An arginine in a surface loop, near a lysine and an aspartate, marks this site on N-acetylglucosaminyldiphosphoundecaprenol N-acetyl-beta-D-mannosaminyltransferase from Eubacteriales. The binder is a nanobody. Every structure and binding outcome here is a computed prediction rather than a measurement.

Target sequence: MFTKLLKYNVFNGSKMELMEYIEKFPKVNIVSGNPEVLYNGLKDNLLLTSFTASRSVIIPDGIGTLLASKIVKVPIKEKIAGIEIMEDVIKKCSRENKPIYLLGAKQETLEGCKENLKRKYPEVNIAGSHNGYFDLENCEDIVCDIKESNAYALFVAMGAPKQDIFIARNMDILPCRVYMGVGGSFDVLAGKTKRAPKWMIELGLEWLYRVCKEPYRIKRLSSIPKFLLKVAEYNKK

Starting nanobody: QVQLQESGGGLVQAGGSLRLSCAVSGITVSSADMYWYRQAPGKQRELVAIINAAGFIYYADSAKGRFTISRDNTKNTVYLQMDNLKPEDTAVYYCNAAAAPSEYWGQGTQVTVSS

Here is the predicted structure of the unmutated complex.
Amino acid sequence: MFTKLLKYNVFNGSKMELMEYIEKFPKVNIVSGNPEVLYNGLKDNLLLTSFTASRSVIIPDGIGTLLASKIVKVPIKEKIAGIEIMEDVIKKCSRENKPIYLLGAKQETLEGCKENLKRKYPEVNIAGSHNGYFDLENCEDIVCDIKESNAYALFVAMGAPKQDIFIARNMDILPCRVYMGVGGSFDVLAGKTKRAPKWMIELGLEWLYRVCKEPYRIKRLSSIPKFLLKVAEYNKK
Amino acid sequence: QVQLQESGGGLVQAGGSLRLSCAVSGITVSSADMYWYRQAPGKQRELVAIINAAGFIYYADSAKGRFTISRDNTKNTVYLQMDNLKPEDTAVYYCNAAAAPSEYWGQGTQVTVSS
Repeated sequence: MFTKLLKYNVFNGSKMELMEYIEKFPKVNIVSGNPEVLYNGLKDNLLLTSFTASRSVIIPDGIGTLLASKIVKVPIKEKIAGIEIMEDVIKKCSRENKPIYLLGAKQETLEGCKENLKRKYPEVNIAGSHNGYFDLENCEDIVCDIKESNAYALFVAMGAPKQDIFIARNMDILPCRVYMGVGGSFDVLAGKTKRAPKWMIELGLEWLYRVCKEPYRIKRLSSIPKFLLKVAEYNKK
Repeated sequence: QVQLQESGGGLVQAGGSLRLSCAVSGITVSSADMYWYRQAPGKQRELVAIINAAGFIYYADSAKGRFTISRDNTKNTVYLQMDNLKPEDTAVYYCNAAAAPSEYWGQGTQVTVSS
């Protein structure tokens, strides 16, 4: 059910198996396990302790992670896109009348995401939201807002590492059951960015599509070779 | 069922040391993510240190270099060694255990650092 990459245990199963697995947790952090996120964890002890915690489930959310699994000869069978898991959790919450909280993005993107989610999932209960423009060192009012919302699931779209740091610092004092850093998923849900064509997603080329559409992502290309080299060196030991 | 009992708090002069203990029953500390938190009067509870089930350790900036978290699996106990204490370290210190399916808190132990 897991492939060990560096110090991490990365989920190795289907989306259905993942959704069943996370139900066993009364509190869970669903971690986007792409090369950039996992590499950041090697450089920050808070993130390392969070990503290796018993309540964290690292999903294989990137072609670089799948390639790394082949290097260690325990291949991950299926890439699991974070936005797809986010929507599966929201769908489940809507059916079960469980509230969600959306934290992150620019205000207009956040509002568009909320509108589109309500349109797609009419029974969704968005109990609260806040844009992602705040100081992590001084965010007590936001933490209180999340507590008072009684949200079951918290989605954080502030990019790596900021979103993962927020979760790592606050998960123990927040009452939410599901925590997930979702990166640019609010932009996609708001209609500001398109997902890659299905053939690109199935070939693991969604990262390339996004770099072509959003050139500022070019520095993420360097994380894949660095990550793969790190995995190869670690595997020899 | 699961109980966390903090001890080792008290009054100490600035520059002094204390060792806090968190005795755990009902779960095994080596299988849990173990945390120390503190809460000063009028302030929110803040993270101090982590030792997770995998054995990785984190310290908050306020604790780094002065505090050491450790565990003794034979005594099922987690420690926080606090050295070079400052008046701003005055707080109630809480032990927390996160082990699926639940999380557990201790009652807290008062640490008071006099100038």

Numbering is sequential along each chain. Each round modifies the template, the best design so far, and is compared with it. Substituted residues are the binder's, and the partners they touch are the target's.

Problem: In CDR2, isoleucine 50 to asparagine replaces a side chain that grazes Leu46 and Thr49. How does the design rank?

Solution: It ranks worse and is set aside. Asn50 grazes only Thr49, and the binder's Glu103 loses its salt bridge to Arg55. Those losses may explain the drop in this template.

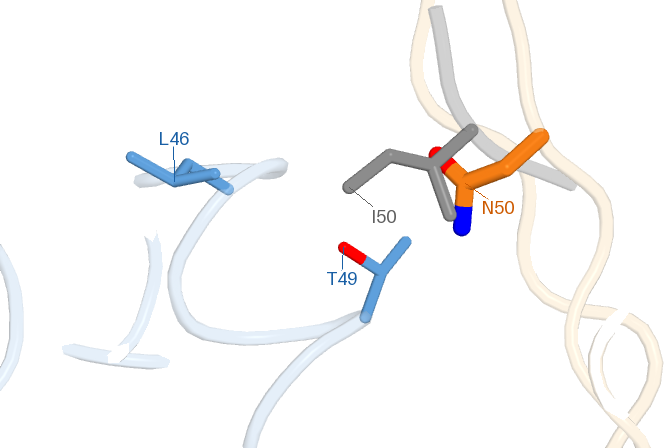
Isoleucine 50 to asparagine near Leu46 and Thr49, with the old side chain gray, the new one orange and target residues blue. Each close-up shows one of several predicted models, with close polar atoms joined by dashes; some don't hold up in repeat predictions, and the text doesn't count them.

Problem: Ala98 in CDR3 rests against Arg55. What does alanine 98 to valine do?

Solution: The ranking barely moves, so the template stays. Val98 still meets Arg55 and adds a backbone hydrogen bond to Ser54, while the binder's Ala100 gains contact with Ser54. The binder's Tyr35 loses its hydrogen bond to Arg55, perhaps cancelling the gains.

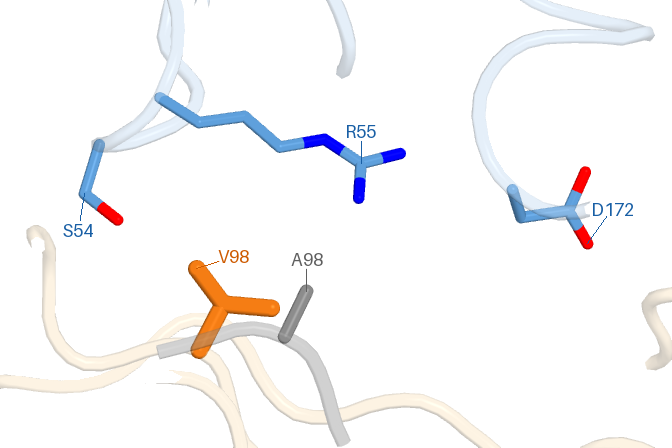
Alanine 98 to valine, with the target's Ser54, Arg55 and Asp172.

Problem: Isoleucine 50 to asparagine joins two CDR3 substitutions, serine 102 to tyrosine and glutamate 103 to glutamine. Ile50 grazes Leu46 and Thr49, and Ser102 brushes Pro26. Glu103 forms salt bridges with Lys27 and Arg55 but lies near the negative Asp172. What follows?

Solution: The variant ranks about level and is not kept. Asn50 and Tyr102 make only faint contact. Gln103 hydrogen-bonds to Arg55 and the Asp172 backbone, so relief from repulsion may offset the lost salt bridges.

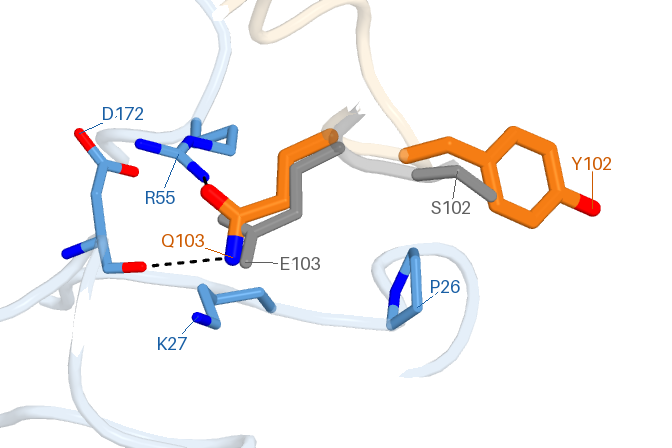
Glutamate 103 to glutamine and serine 102 to tyrosine, with the target's Pro26, Lys27, Arg55 and Asp172.

Problem: Alanine 98 to valine is paired with glutamate 103 to glutamine. Both old residues touch Arg55, and Glu103 also reaches Lys27. How does the pair fare?

Solution: It is a better predicted binder and becomes the template. Val98 lies against Arg55, and Gln103 hydrogen-bonds to Arg55 and Asp172. A neutral amide plausibly suits these opposing charges. Valine alone made no difference, so the gain may need both substitutions.

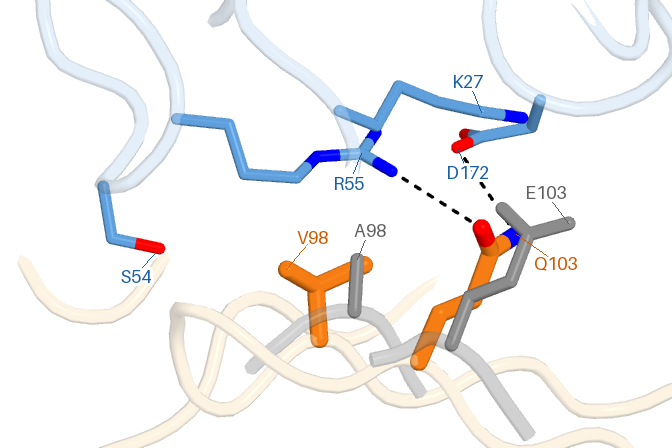
Glutamate 103 to glutamine and alanine 98 to valine, with the target's Lys27, Ser54, Arg55 and Asp172.

Problem: This round makes tyrosine 35 to glycine (CDR1), asparagine 52 to leucine (CDR2) and proline 101 to glycine (CDR3). Tyr35 skims Ala53, Arg55 and Asp172, Asn52 hydrogen-bonds to Thr52 and the Thr49 backbone, and Pro101 rests on Pro26. What happens?

Solution: The design ranks far worse, with no reliable placement on the target, and is dropped. Leucine's side chain cannot hydrogen-bond and glycines can loosen the structure, but the blame cannot be divided.

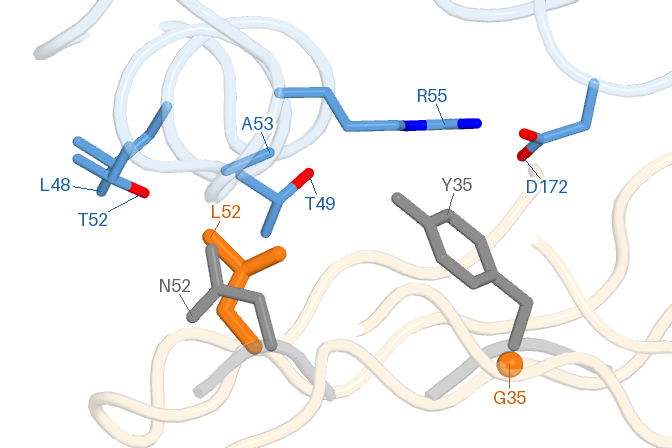
Asparagine 52 to leucine and tyrosine 35 to glycine, overlaid on the template's pose near the target's Thr49, Thr52, Arg55 and Asp172.

Problem: Pro101 sits against Pro26. What comes of proline 101 to leucine?

Solution: This ranks better and is carried forward. Leu101 keeps the Pro26 contact, while the binder's Gln103 loses a hydrogen bond to Asp172. The contacts do not explain the gain, though a longer nonpolar side chain may fit this loop more comfortably.

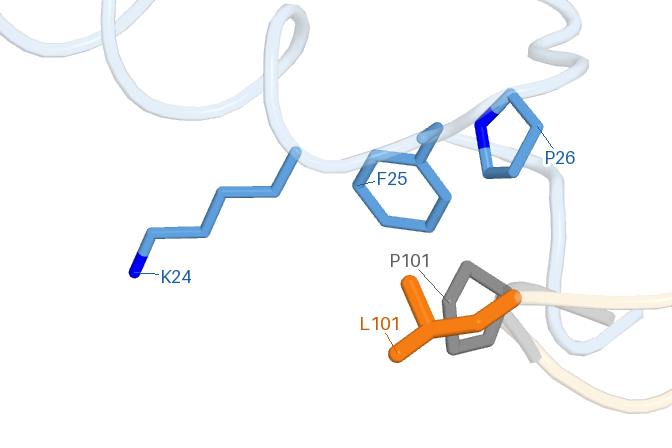
Proline 101 to leucine, with the target's Lys24, Phe25 and Pro26.

Problem: Serine 31 to arginine and aspartate 33 to asparagine in CDR1 accompany asparagine 96 to histidine in CDR3. Ser31 has no steady partner, Asp33 touches Ala53 and hydrogen-bonds to Ser54's side chain and backbone, and Asn96 hydrogen-bonds to Asp172. What is the result?

Solution: A far poorer predicted binder results, and the template stands. No dependable pose emerges. Disturbed hydrogen bonds are a likely cause, although no substitution is isolated.

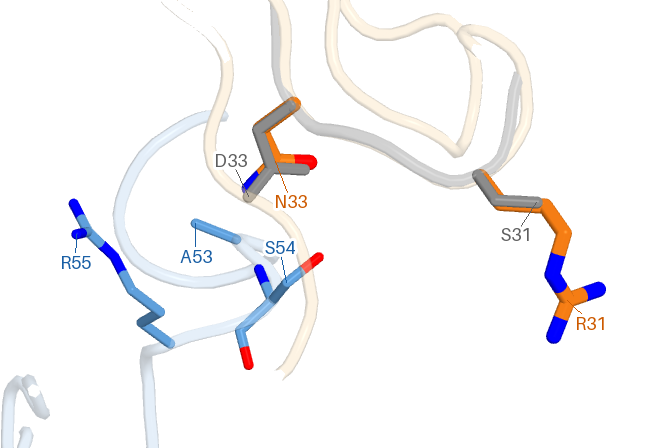
Aspartate 33 to asparagine and serine 31 to arginine, overlaid on the template's pose near the target's Ala53, Ser54 and Arg55.

Problem: Threonine 28 to serine and serine 31 to threonine alter CDR1 positions without steady contacts. Glutamine 103 to glutamate replaces a residue hydrogen-bonded to Arg55 and the Asp172 backbone. Where does this rank?

Solution: It roughly ties and is not adopted. Ser28 and Thr31 find no steady partners, while Glu103 forms a salt bridge with Arg55. Gains and losses elsewhere appear to balance.

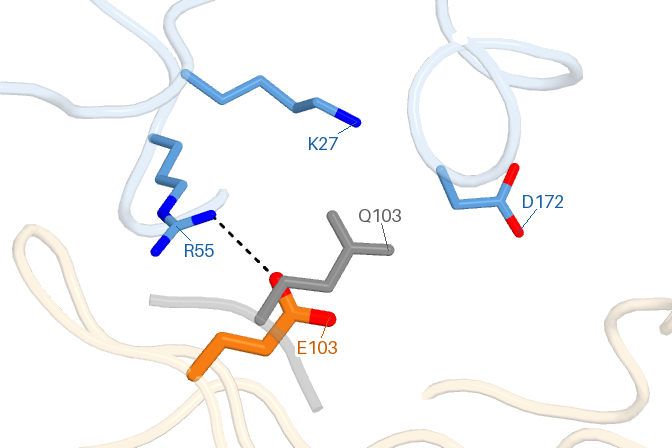
Glutamine 103 to glutamate, with the target's Lys27, Arg55 and Asp172.

Problem: What about glutamine 103 to glutamate alone, at the same contacts with Arg55 and Asp172?

Solution: The ranking is essentially unchanged, and glutamine stays. The Arg55 salt bridge seems to compensate for the lost hydrogen bonds, so this template tolerates either residue.

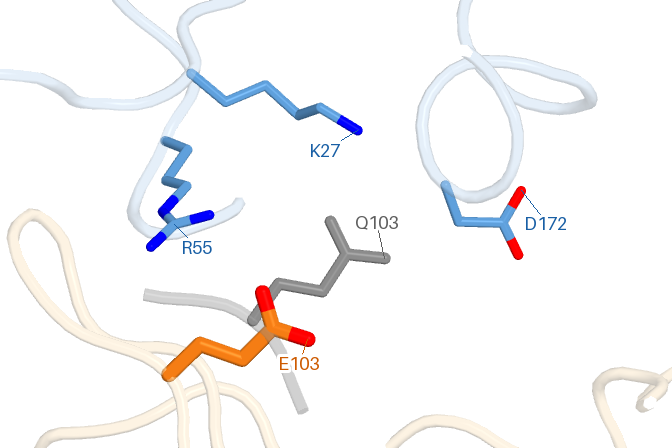
Glutamine 103 to glutamate as a single substitution, near the target's Lys27, Arg55 and Asp172.

Problem: Asp33 touches Ala53 and hydrogen-bonds to Ser54. What does aspartate 33 to glutamate do?

Solution: The variant ranks far worse and is discarded, its placement on the target uncertain. The charge is the same, so the extra carbon probably pushes the carboxylate out of position for Ser54.

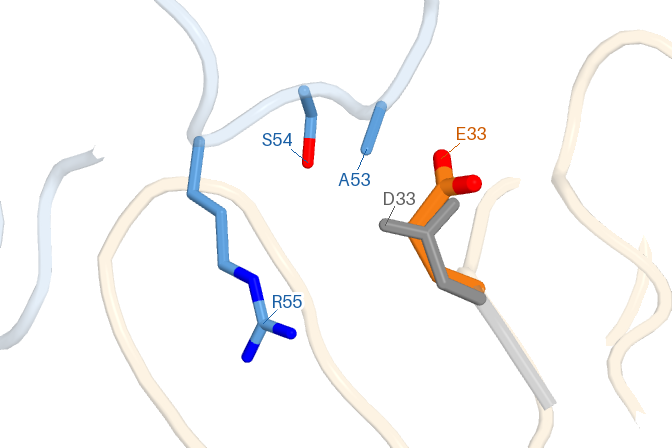
Aspartate 33 to glutamate, with the target's Ala53, Ser54 and Arg55.

Problem: Tyrosine 58 to arginine in CDR2 comes with valine 98 to alanine. Tyr58 lies against Asn45 and Leu46, and Val98 against Arg55. How do they fare?

Solution: This is a far poorer predicted binder and is not kept. Arg58 packs only against Leu46, and Ala98 trades Arg55 for a backbone hydrogen bond to Ser54. The binder's framework residues Tyr37 and Gln44 lose Asp172 and Glu140, respectively. An aromatic ring may suit this helix better than a flexible cation, but either substitution could contribute.

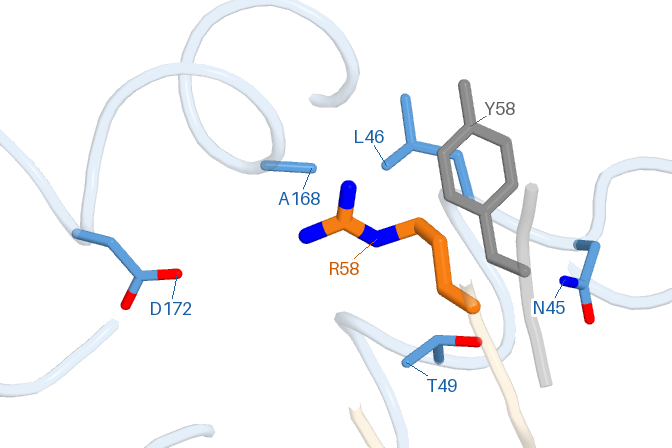
Tyrosine 58 to arginine, with the target's Asn45, Leu46 and Thr49.

Problem: Aspartate 33 to leucine is combined with tyrosine 58 to histidine. Asp33 engages Ala53 and Ser54, while Tyr58 covers Asn45 and Leu46. What follows?

Solution: The pair ranks far worse, lacks a trustworthy pose and is dropped. Leucine cannot replace the carboxylate's hydrogen bonds, which may be explanation enough. Histidine's share is unknown.

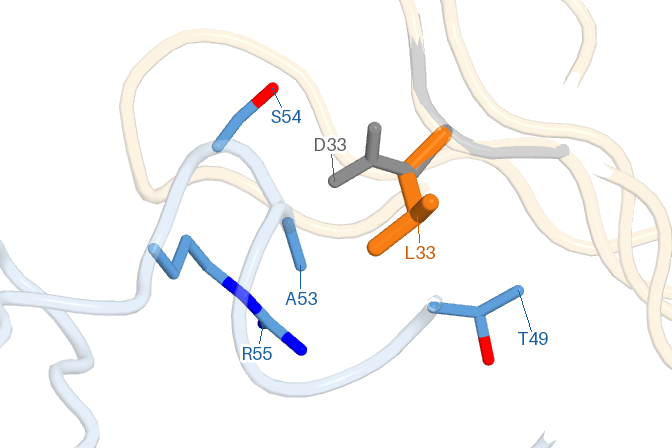
Aspartate 33 to leucine, overlaid on the template's pose near the target's Ala53, Ser54 and Arg55.

Problem: Serine 31 to threonine joins isoleucine 50 to asparagine and, also in CDR2, alanine 53 to serine. Ser31 has no steady contact, Ile50 now packs against Thr49, and the binder's Ala53 brushes Ser54. What happens?

Solution: The design is a better predicted binder, and all three enter the template. Thr31 has no steady partner, Asn50 grazes Thr49, and Ser53 skims Thr52 and Ser54. The binder's Tyr58 gains Thr49 and its Leu101 gains Phe25, suggesting an indirect benefit. Asn50 alone hurt the starting design, so its effect may depend on context.

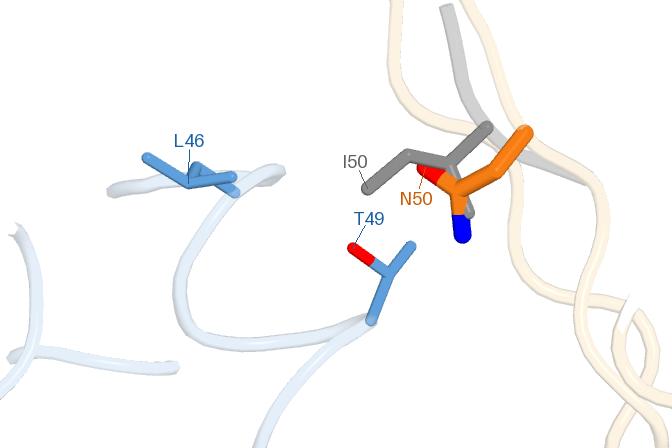
Isoleucine 50 to asparagine, with the target's Leu46 and Thr49.

Problem: Aspartate 33 to leucine is paired with asparagine 50 to alanine. Asp33 holds Ala53 and Ser54, whereas Asn50 only grazes Thr49. How does this rank?

Solution: It ranks far worse, without a convincing pose, and the template stays. Losing the Ser54 hydrogen bonds is the likelier cause, since every variant lacking Asp33 has fared this way.

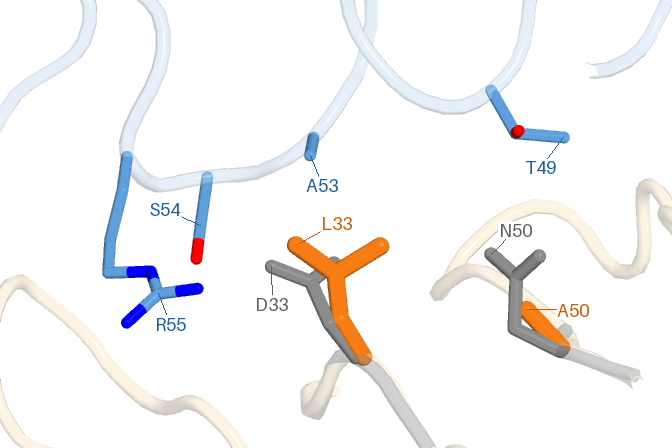
Aspartate 33 to leucine and asparagine 50 to alanine, overlaid on the template's pose near the target's Thr49, Ala53 and Ser54.

Problem: Leucine 101 to phenylalanine accompanies glutamine 103 to arginine. Leu101 now touches Lys24, Phe25 and Ser54, and Gln103 hydrogen-bonds to Lys27 and the Asp172 backbone. What is the outcome?

Solution: The variant is a far poorer predicted binder and is set aside. Phe101 keeps Lys24 and Phe25 but loses Ser54. Arg103 forms a salt bridge with Asp172 yet sits near the positive Lys27 and Arg55, and framework contacts with Glu140, Val143 and Ile173 disappear. Repulsion is plausible, though the bulkier ring may contribute.

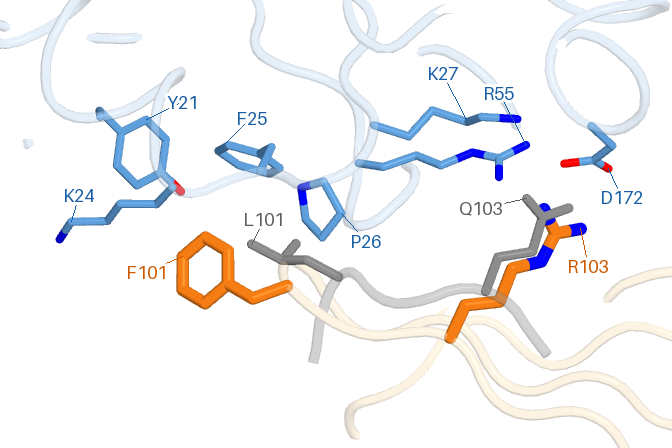
Leucine 101 to phenylalanine and glutamine 103 to arginine, with the target's Lys24, Phe25, Lys27, Arg55 and Asp172.

The best design carries Thr31, Asn50, Ser53, Val98, Leu101 and Gln103. It ranks far better than the start, and its interface is predicted with confidence.

Final nanobody: QVQLQESGGGLVQAGGSLRLSCAVSGITVSTADMYWYRQAPGKQRELVANINSAGFIYYADSAKGRFTISRDNTKNTVYLQMDNLKPEDTAVYYCNAVAALSQYWGQGTQVTVSS

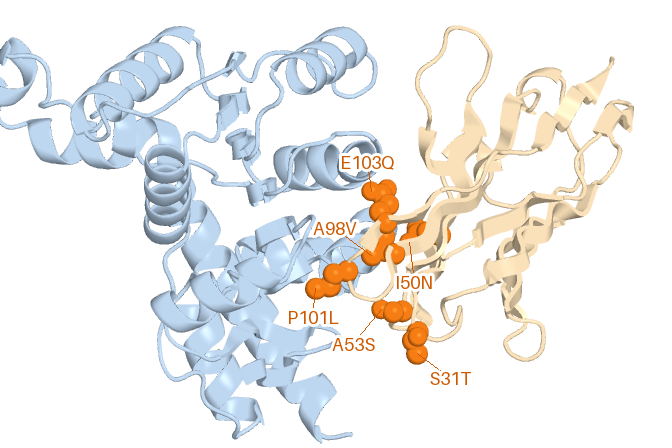
The final complex, with the target pale blue, the binder pale orange and side chains that differ from the start as orange spheres.

The predictions favor a short carboxylate at binder position 33, hydrogen-bonded to the target's Ser54. Along the neighbouring target helix, they favor keeping the binder's Asn52 amide on Thr49 and Thr52, its Phe56 ring on Leu48, Thr52 and nearby Lys7, and its Tyr58 ring on Asn45, Leu46 and Thr49. In CDR3, they favor nonpolar Val98 against Arg55, Leu101 against Lys24 and Phe25, and glutamine at 103 between Lys27 and Asp172, with glutamate tolerated in an earlier template. The binder's framework residues Tyr37, Gln44, Arg45 and Trp105 complete the interface around the target's Glu140, Val143, Asp172 and Ile173. The clearest thing to avoid is replacing Asp33, even with glutamate. Arginine at 58 or 103 and the removal of Tyr35 or Asn52 also look unfavorable, though these appear only in combinations.